# Editing a nanobody against a bacterial response regulatory domain

The starting design is a nanobody that sits against a mostly helical face of a bacterial response regulatory domain-containing protein, using its framework as well as all three CDRs. The structures and binding effects described here come from computer prediction, not from experiments.

Target sequence: MKSILIVEDDSFLSDMYQTKFLSAGYDVRVADDGEQCLQALKDGFRPDVMLLDVVMPRMDGIELLAAVKKDDNFKNIPVILLTNLGQESDIKRGMEMGAVDYLVKAHFTPSEVARKVEEIMKTRG

Starting nanobody: QVKLQESGGGLVQPGGSLRLSCASSVPISRFDGIGWYRQAPGKQRELVAGISLDGSTYYADSVKGRFTISRDDAKNTVFLQMNSLTTEDTAVYYCNAILPRGGDDSEYWGQGTQVTVSS

Predicted structure:
């Protein structure tokens, strides 16, 4: 069973992503901020992939990415960024920090996000 | 089989209003969520608004304060009230519904309704 950690503060989006990944057979955890994300990892949840929203009210998703990539226990977790339009500098920073890819939220349905995540994970083996 | 039918589109002047409907052939209480997407010619499809079973709502930044999504479970219908329309809102609008996890494909689309904002 594959596992995913979804870091998204908008409850509609996180619910829809959760539905699609559960129906694709994933073990799914949702964190609505960086503290919940880091706590899930520290509590022993080891996702095969993270889906990380870069725009969150209380924490810059790029800052969260940096924290994950600095920790020897978590730095090898593949991170795919969710971004909004106009986030080109954050995308560049995130990719330089080791995110494996990014998706612009507004352009993809939850089904399309799940398919894109699967495609990205296949090519990385 | 779930069928979704959009209606309420049409031609409107800038500043005007329209109300879109997405009627479902099954109770909408069966869906985890219903979203409105739009696509203008030559553009990528864009999520505009969504409403979940528990009533949580989502709006794209481009429509916040102007659009309101709502549901009427007795009519098996989700509505999108669109106010203060601009030419940037011109698109085909589609509703999309997601069923709970059940092992099969759980996503359904309507055929779309055209919204045209033109002076």
């Amino acid at each position: 069973m594959k596992s995913i950690l979804i870091v998204e503060d908008d409850s509609f989006l996180s619910d829809m992503y959760q539905t699609k990944f559960l129906s694709a057979g994933y073990d799914v955890r949702v964190a609505d901020d960086g503290e919940q994300c880091l706590q899930a990892l520290k509590d022993g949840f080891r996702p095969d992939v993270m889906l990380l929203d870069v725009v969150m009210p209380r924490m810059d998703g790029i800052e969260l990415l940096a924290a994950v990539k600095k920790d020897d226990n978590f730095k090898n977790i593949p991170v795919i960024l969710l971004t909004n339009l106009g986030q080109e500098s954050d995308i560049k920073r995130g990719m330089e920090m080791g995110a494996v890819d990014y998706l612009v939220k507004a352009h993809f349905t939850p089904s399309e996000v799940a398919r894109k995540v699967e495609e990205i994970m296949k090519t990385r083996g | 089989q779930v069928k979704l039918q959009e209606s309420g589109g049409g031609l409107v002047q800038p500043g005007g209003s329209l109300r879109l409907s997405c009627a479902s052939s099954v109770p909408i209480s069966r869906f985890d969520g219903i979203g409105w997407y739009r696509q203008a010619p030559g553009k990528q499809r864009e999520l505009v608004a969504g409403i979940s079973l528990d009533g949580s709502t989502y709006y794209a930044d481009s429509v916040k304060g102007r659009f309101t999504i709502s549901r009427d479970d007795a009519k098996n219908t989700v509505f999108l009230q669109m106010n203060s329309l601009t030419t940037e809102d011109t698109a085909v609008y589609y509703c999309n519904a997601i069923l709970p996890r059940g092992g099969d494909d759980s996503e359904y689309w309507g055929q779309g309704t055209q919204v045209t904002v033109s002076s």

Numbering runs sequentially along each chain. CDR2 lies beside target residues D10 to D15, CDR1 touches target T19, and CDR3 reaches from target M16 and K20 across to P110 and S111. Framework residues meet the target between A106 and E112.

## CDR1 and CDR2 along the helix

The first design carries D32S in CDR1, and predicted affinity is essentially unchanged. Serine hydrogen-bonds to target T19 and rests against it just as aspartate does, so that contact seems not to need a charge. D32 stays.

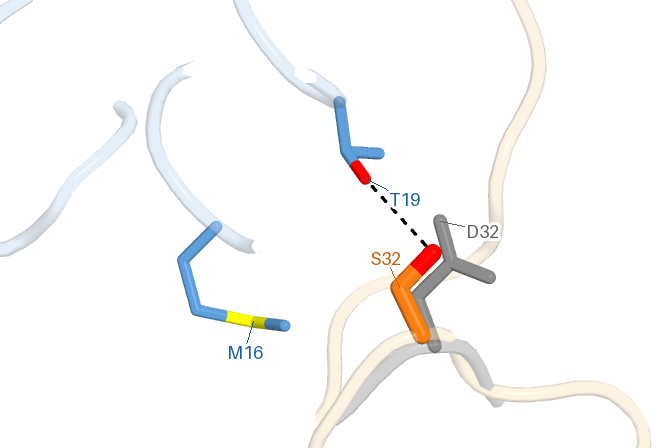
D32S beside target M16 and T19, with the old side chain gray, the new one orange and target residues blue. Each close-up shows one of several predicted models, with close polar atoms joined by dashes; the text follows the consensus of the predictions, so the two can differ.

With S56N in CDR2, the modelled interface improves. Serine hydrogen-bonds to target S11, whereas asparagine lies against target S11 and F12 and hydrogen-bonds to D15. The longer amide probably suits the distance to that carboxylate. Elsewhere, the backbone of binder G102 gains a hydrogen bond to target S23. This becomes the working design.

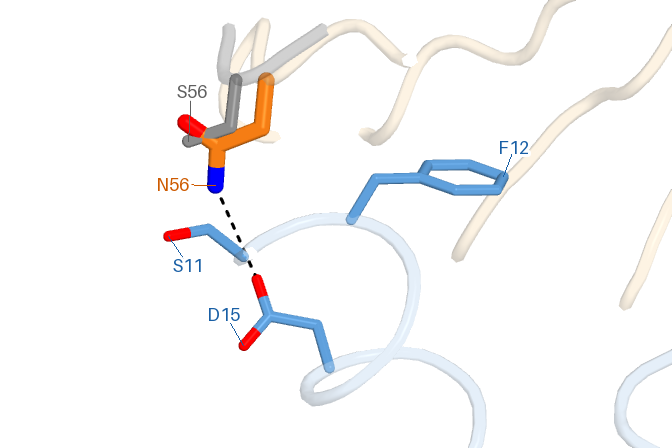
S56N with target S11, F12 and D15.

## The ends of CDR3 and the patch around target F12

Pairing N96F with E107L in CDR3 is predicted to destabilize the complex severely. Beforehand, binder N96 only grazes target T109, while E107 sits against it and hydrogen-bonds to target T109 and S111. Leucine's side chain cannot make those bonds, but the variant has no reliable pose, so neither edit can be singled out. Both are dropped.

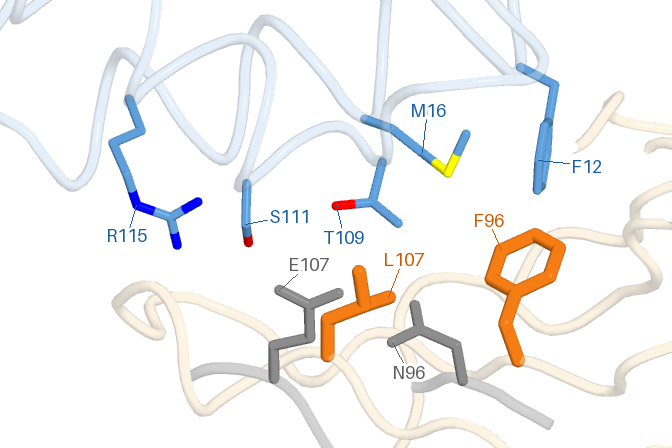
N96F and E107L with target F12, M16, T109, S111 and R115.

Y58R in CDR2 leaves the design level by the score. Arginine keeps tyrosine's packing against target F12 and L13 and adds a salt bridge to target D10. It also approaches the positive target K105, and binder E107 loses its bond to target S111, so gains and costs may cancel. The working design keeps Y58.

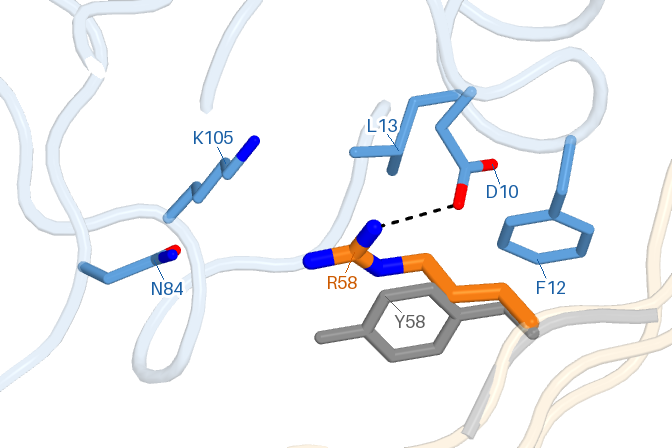
Y58R among target D10, F12, L13, N84 and K105.

When Y58D is combined with E107D, predicted affinity decreases sharply. Binder D58 loses contact with target L13 and puts a negative charge beside target D10. Binder D107 gives up target T109 but keeps a bond to S111 and forms a salt bridge with K20, while the backbone bond from binder G102 disappears. Position 58 looks the likelier culprit chemically, though the pair does not establish that.

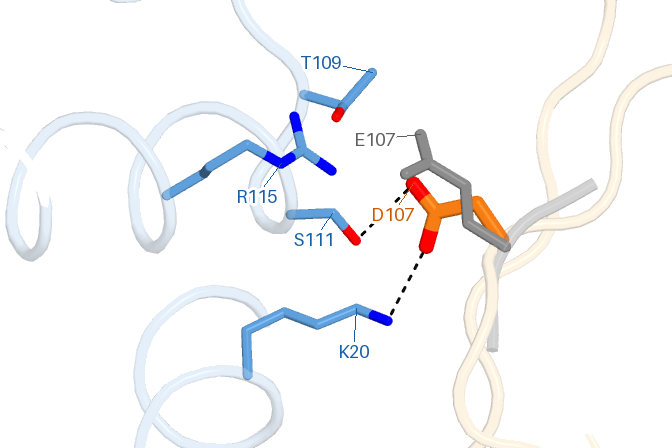
E107D with target K20, T109, S111 and R115.

I34V in CDR1 makes no appreciable difference to the modelled interface. Both side chains merely brush target F12, so trimming a carbon has little contact to alter. I34 is retained.

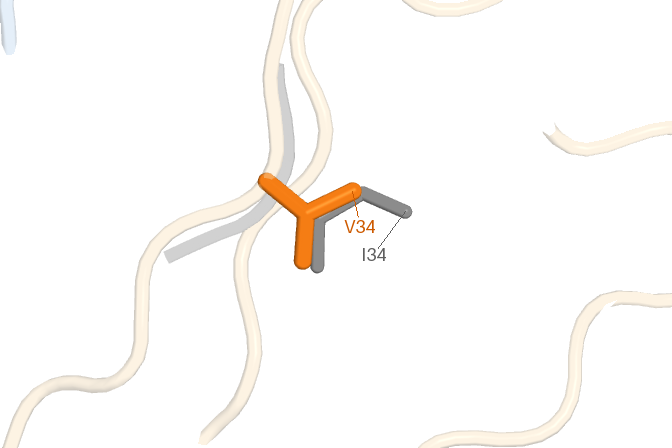
I34V, with no target residue near enough to draw.

The design with T57Y and Y58N is far inferior by the score. Binder position 57 stays peripheral with either side chain. Binder N58 hydrogen-bonds to target D10 and still touches F12, but no longer reaches L13, and binder E107 loses its bond to target S111. As with aspartate, a short side chain at 58 may leave too much hydrophobic surface uncovered, although T57Y could contribute.

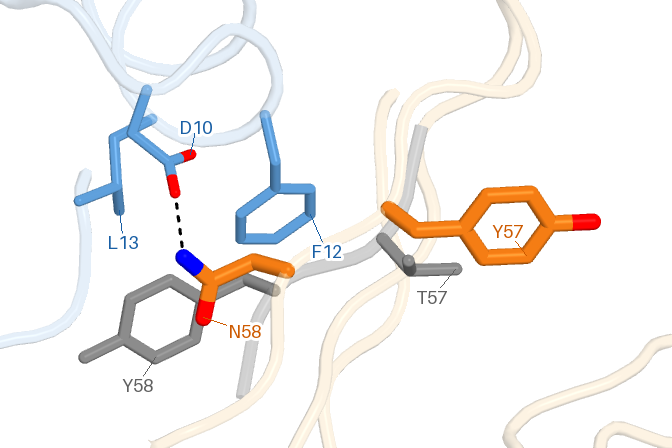
T57Y and Y58N near target D10, F12 and L13.

Together, I51L and N56Q are predicted to destabilize the complex. Binder position 51 hardly meets target F12 before or after. Glutamine at 56 preserves the packing against target S11 and F12 but loses the hydrogen bond to D15, and binder G102 loses its bond too. This suggests that the amide's reach matters, without ruling out an effect of I51L.

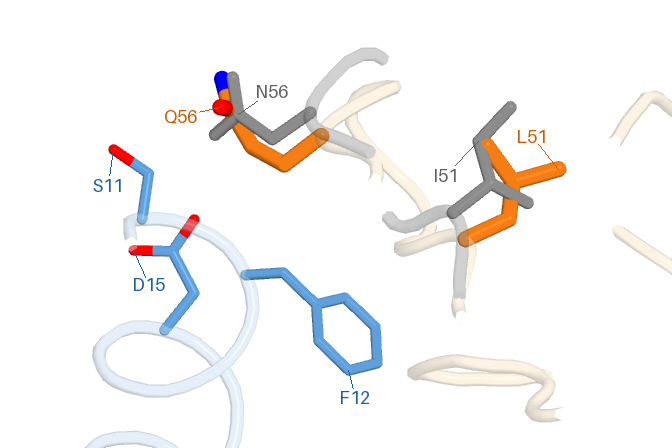
I51L and N56Q with target S11, F12 and D15.

## CDR1 and the edge of CDR2

With D32T, predicted affinity holds steady. Threonine lies against target M16 and T19 as aspartate does, but lacks the hydrogen bond to T19, which therefore seems to contribute little. The edit is not carried forward.

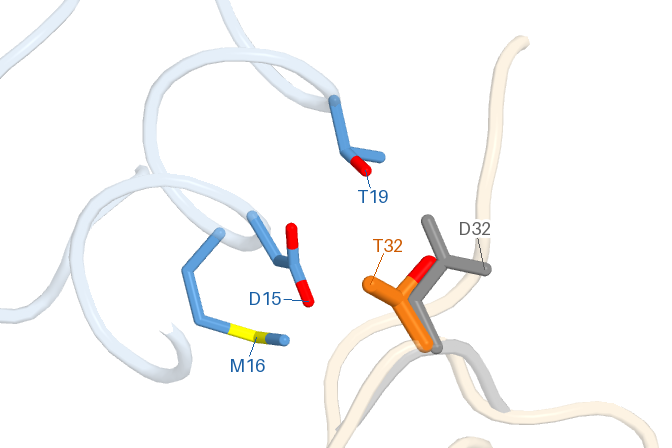
D32T beside target D15, M16 and T19.

I34P and T57R come next, and the modelled interface deteriorates greatly. The original residues only skim target F12, with T57 also near target D10, and neither replacement holds a consistent contact. Binder G102 also loses its bond to target S23. These small changes hardly explain so large a drop. Proline may disturb the nanobody's backbone, but that is conjecture. The working design still carries only S56N.

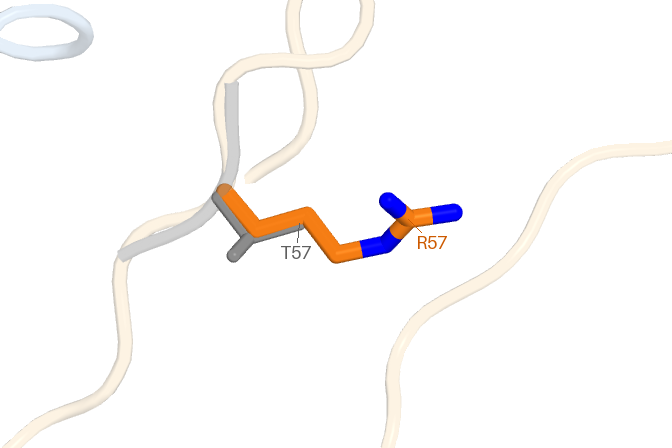
T57R, with no target residue within drawing range.

## Opposite target D15 and along CDR3

With D54K in CDR2 and E107Y in CDR3, predicted affinity increases substantially. Binder D54 sits close to the similarly charged target D15, and lysine turns that repulsion into a salt bridge. Binder Y107 gives up glutamate's bonds to target T109 and S111 and finds no lasting contact of its own.

The contacts also shift elsewhere. Binder Y37 now packs against target F108 and hydrogen-bonds to its backbone, binder E46 meets target L85, and binder D32 lets go of target T19. The charge reversal is the most obvious explanation for the gain, but E107Y could help by letting CDR3 settle differently. Both edits enter the working design.

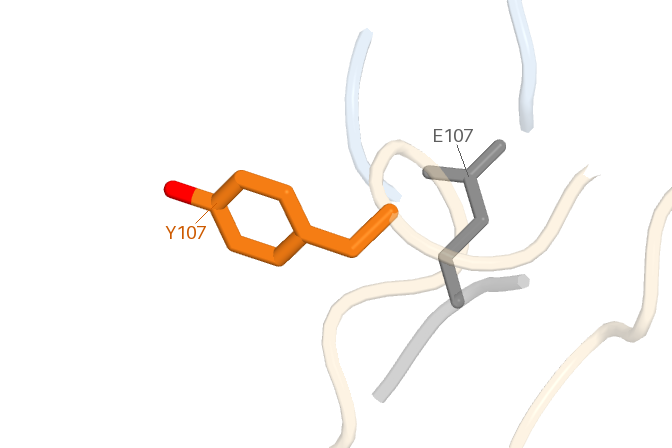
E107Y, with the old binder overlaid on the new pose and no target residue close enough to draw.

S52I plus S106L gives a design that is much inferior by the score. In the working design, S52 rests against target F12, while S106 touches target E112 and hydrogen-bonds to R115. The variant cannot be placed with confidence, so its contacts are unknown. Crowding at either site or loss of the hydroxyl at 106 could be responsible.

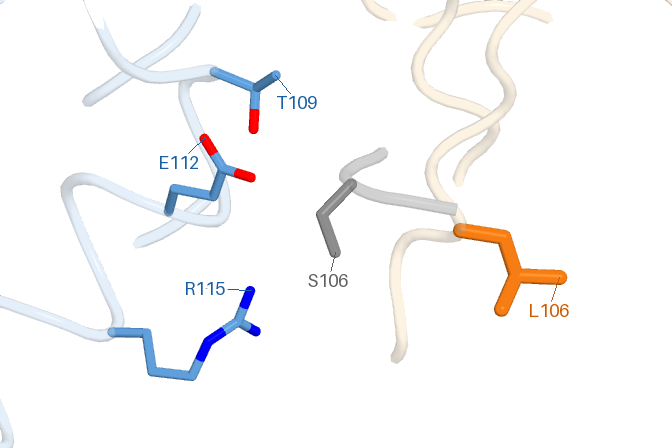
S106L near target T109, E112 and R115, with the variant overlaid on the earlier design's pose.

After R101K and S106G, the modelled interface deteriorates. The backbone bond from binder position 101 to target S23 is gone, and G106 only grazes target T109 instead of engaging E112 and R115. Binder Y58 gains contact with target D10, but binder Y37 and I98 stop packing against target F108 and F12, respectively, and binder D105 loses its salt bridge to target K20. Such scattered losses suggest a shift in the loop and its surroundings.

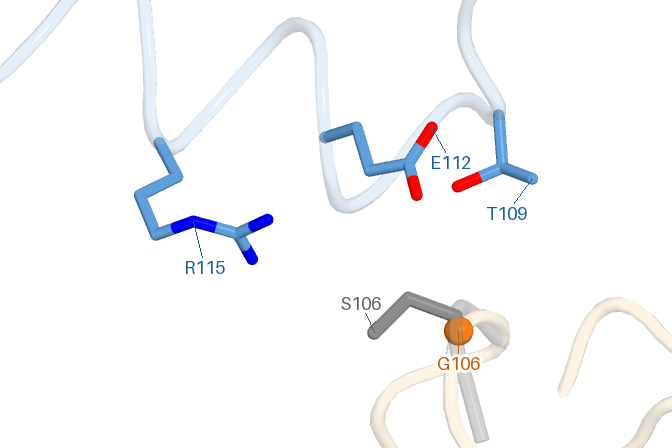
S106G with target T109, E112 and R115.

Combining I98L with S106Y is predicted to destabilize the complex strongly. Binder I98 spans target F12, M16 and P110, whereas leucine, branching at a different carbon, keeps only M16. Binder Y106 has no stable partner, and the framework contacts with target F108 and L85 vanish. Either edit could be disturbing the fit.

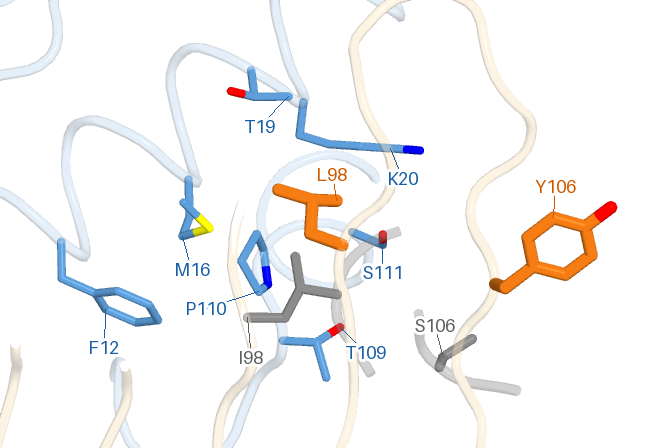
I98L and S106Y with target residues including F12, M16, T109 and P110.

For Y58F with D105A, predicted affinity decreases steeply. In the working design, D105 forms a salt bridge with target K20 and hydrogen-bonds to T109 and S111, while binder Y58 covers target F12 and L13. Phenylalanine keeps the ring but alanine removes the carboxylate, which makes D105A the more plausible cause. With no trustworthy pose and neither edit tried alone, that remains an inference.

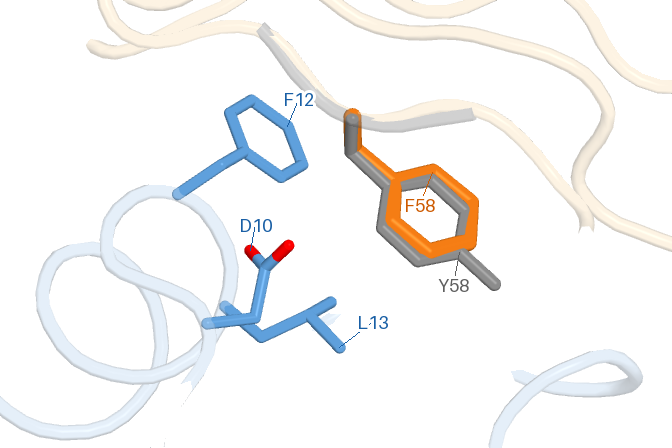
Y58F beside target D10, F12 and L13, with the variant overlaid on the earlier design's pose.

## Around target T19 and R115

The design carrying D32T and S106E is markedly inferior by the score. Binder T32 keeps contact with target M16 and adds T19. Binder E106 loses serine's contacts with target E112 and R115, and the framework again parts from target F108 and L85. D32T alone is neutral in the earlier background, so suspicion falls on S106E, whose longer, acidic side chain may fit poorly beside target E112.

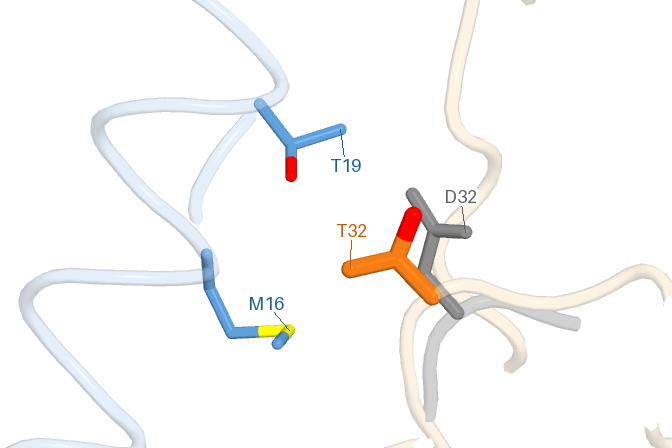
D32T with target M16 and T19.

D32N leaves predicted affinity about where it is. Asparagine stays against target M16 and restores a hydrogen bond to T19, again suggesting that this bond matters little. The working design is unchanged.

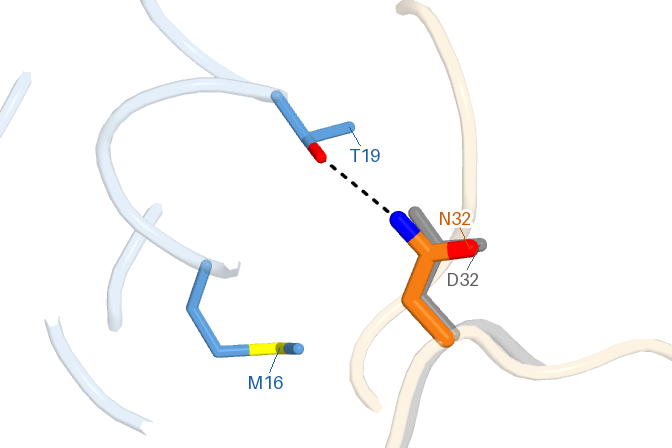
D32N with target M16 and T19.

## The whole interface

The best design overall carries D54K, S56N and E107Y. It is far superior to the start by the score, and its interface is predicted with confidence.

Final nanobody: QVKLQESGGGLVQPGGSLRLSCASSVPISRFDGIGWYRQAPGKQRELVAGISLKGNTYYADSVKGRFTISRDDAKNTVFLQMNSLTTEDTAVYYCNAILPRGGDDSYYWGQGTQVTVSS

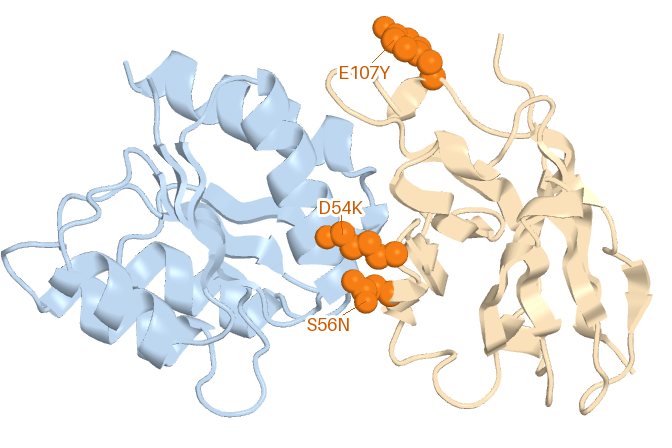
The final complex, with the target pale blue, the binder pale orange and the side chains changed by D54K, S56N and E107Y as orange spheres.

The predictions favor a binder that complements target D15, with a positive side chain at 54 and an asparagine-length hydrogen-bond donor at 56. Over the hydrophobic target residues F12, L13, M16 and P110, the preferred design has isoleucine at 98 and a side chain at 58 long enough to reach L13, as both tyrosine and arginine are.

In CDR3, the favored arrangement is polar: binder D104 and D105 pair with target R115 and K20, respectively, and the small S106 hydrogen-bonds to target R115. Framework residues Y37 and Q44 to L47 hold the target's A106 to T109 stretch and nearby L85. Binder position 32 tolerates several small polar side chains, and 107 needs no direct contact.

The predictions argue against acids facing target D10 or D15, short side chains at 58, proline at 34, and replacing D105 or S106. Each of those cautions rests on paired edits, so the cost of any one change remains uncertain.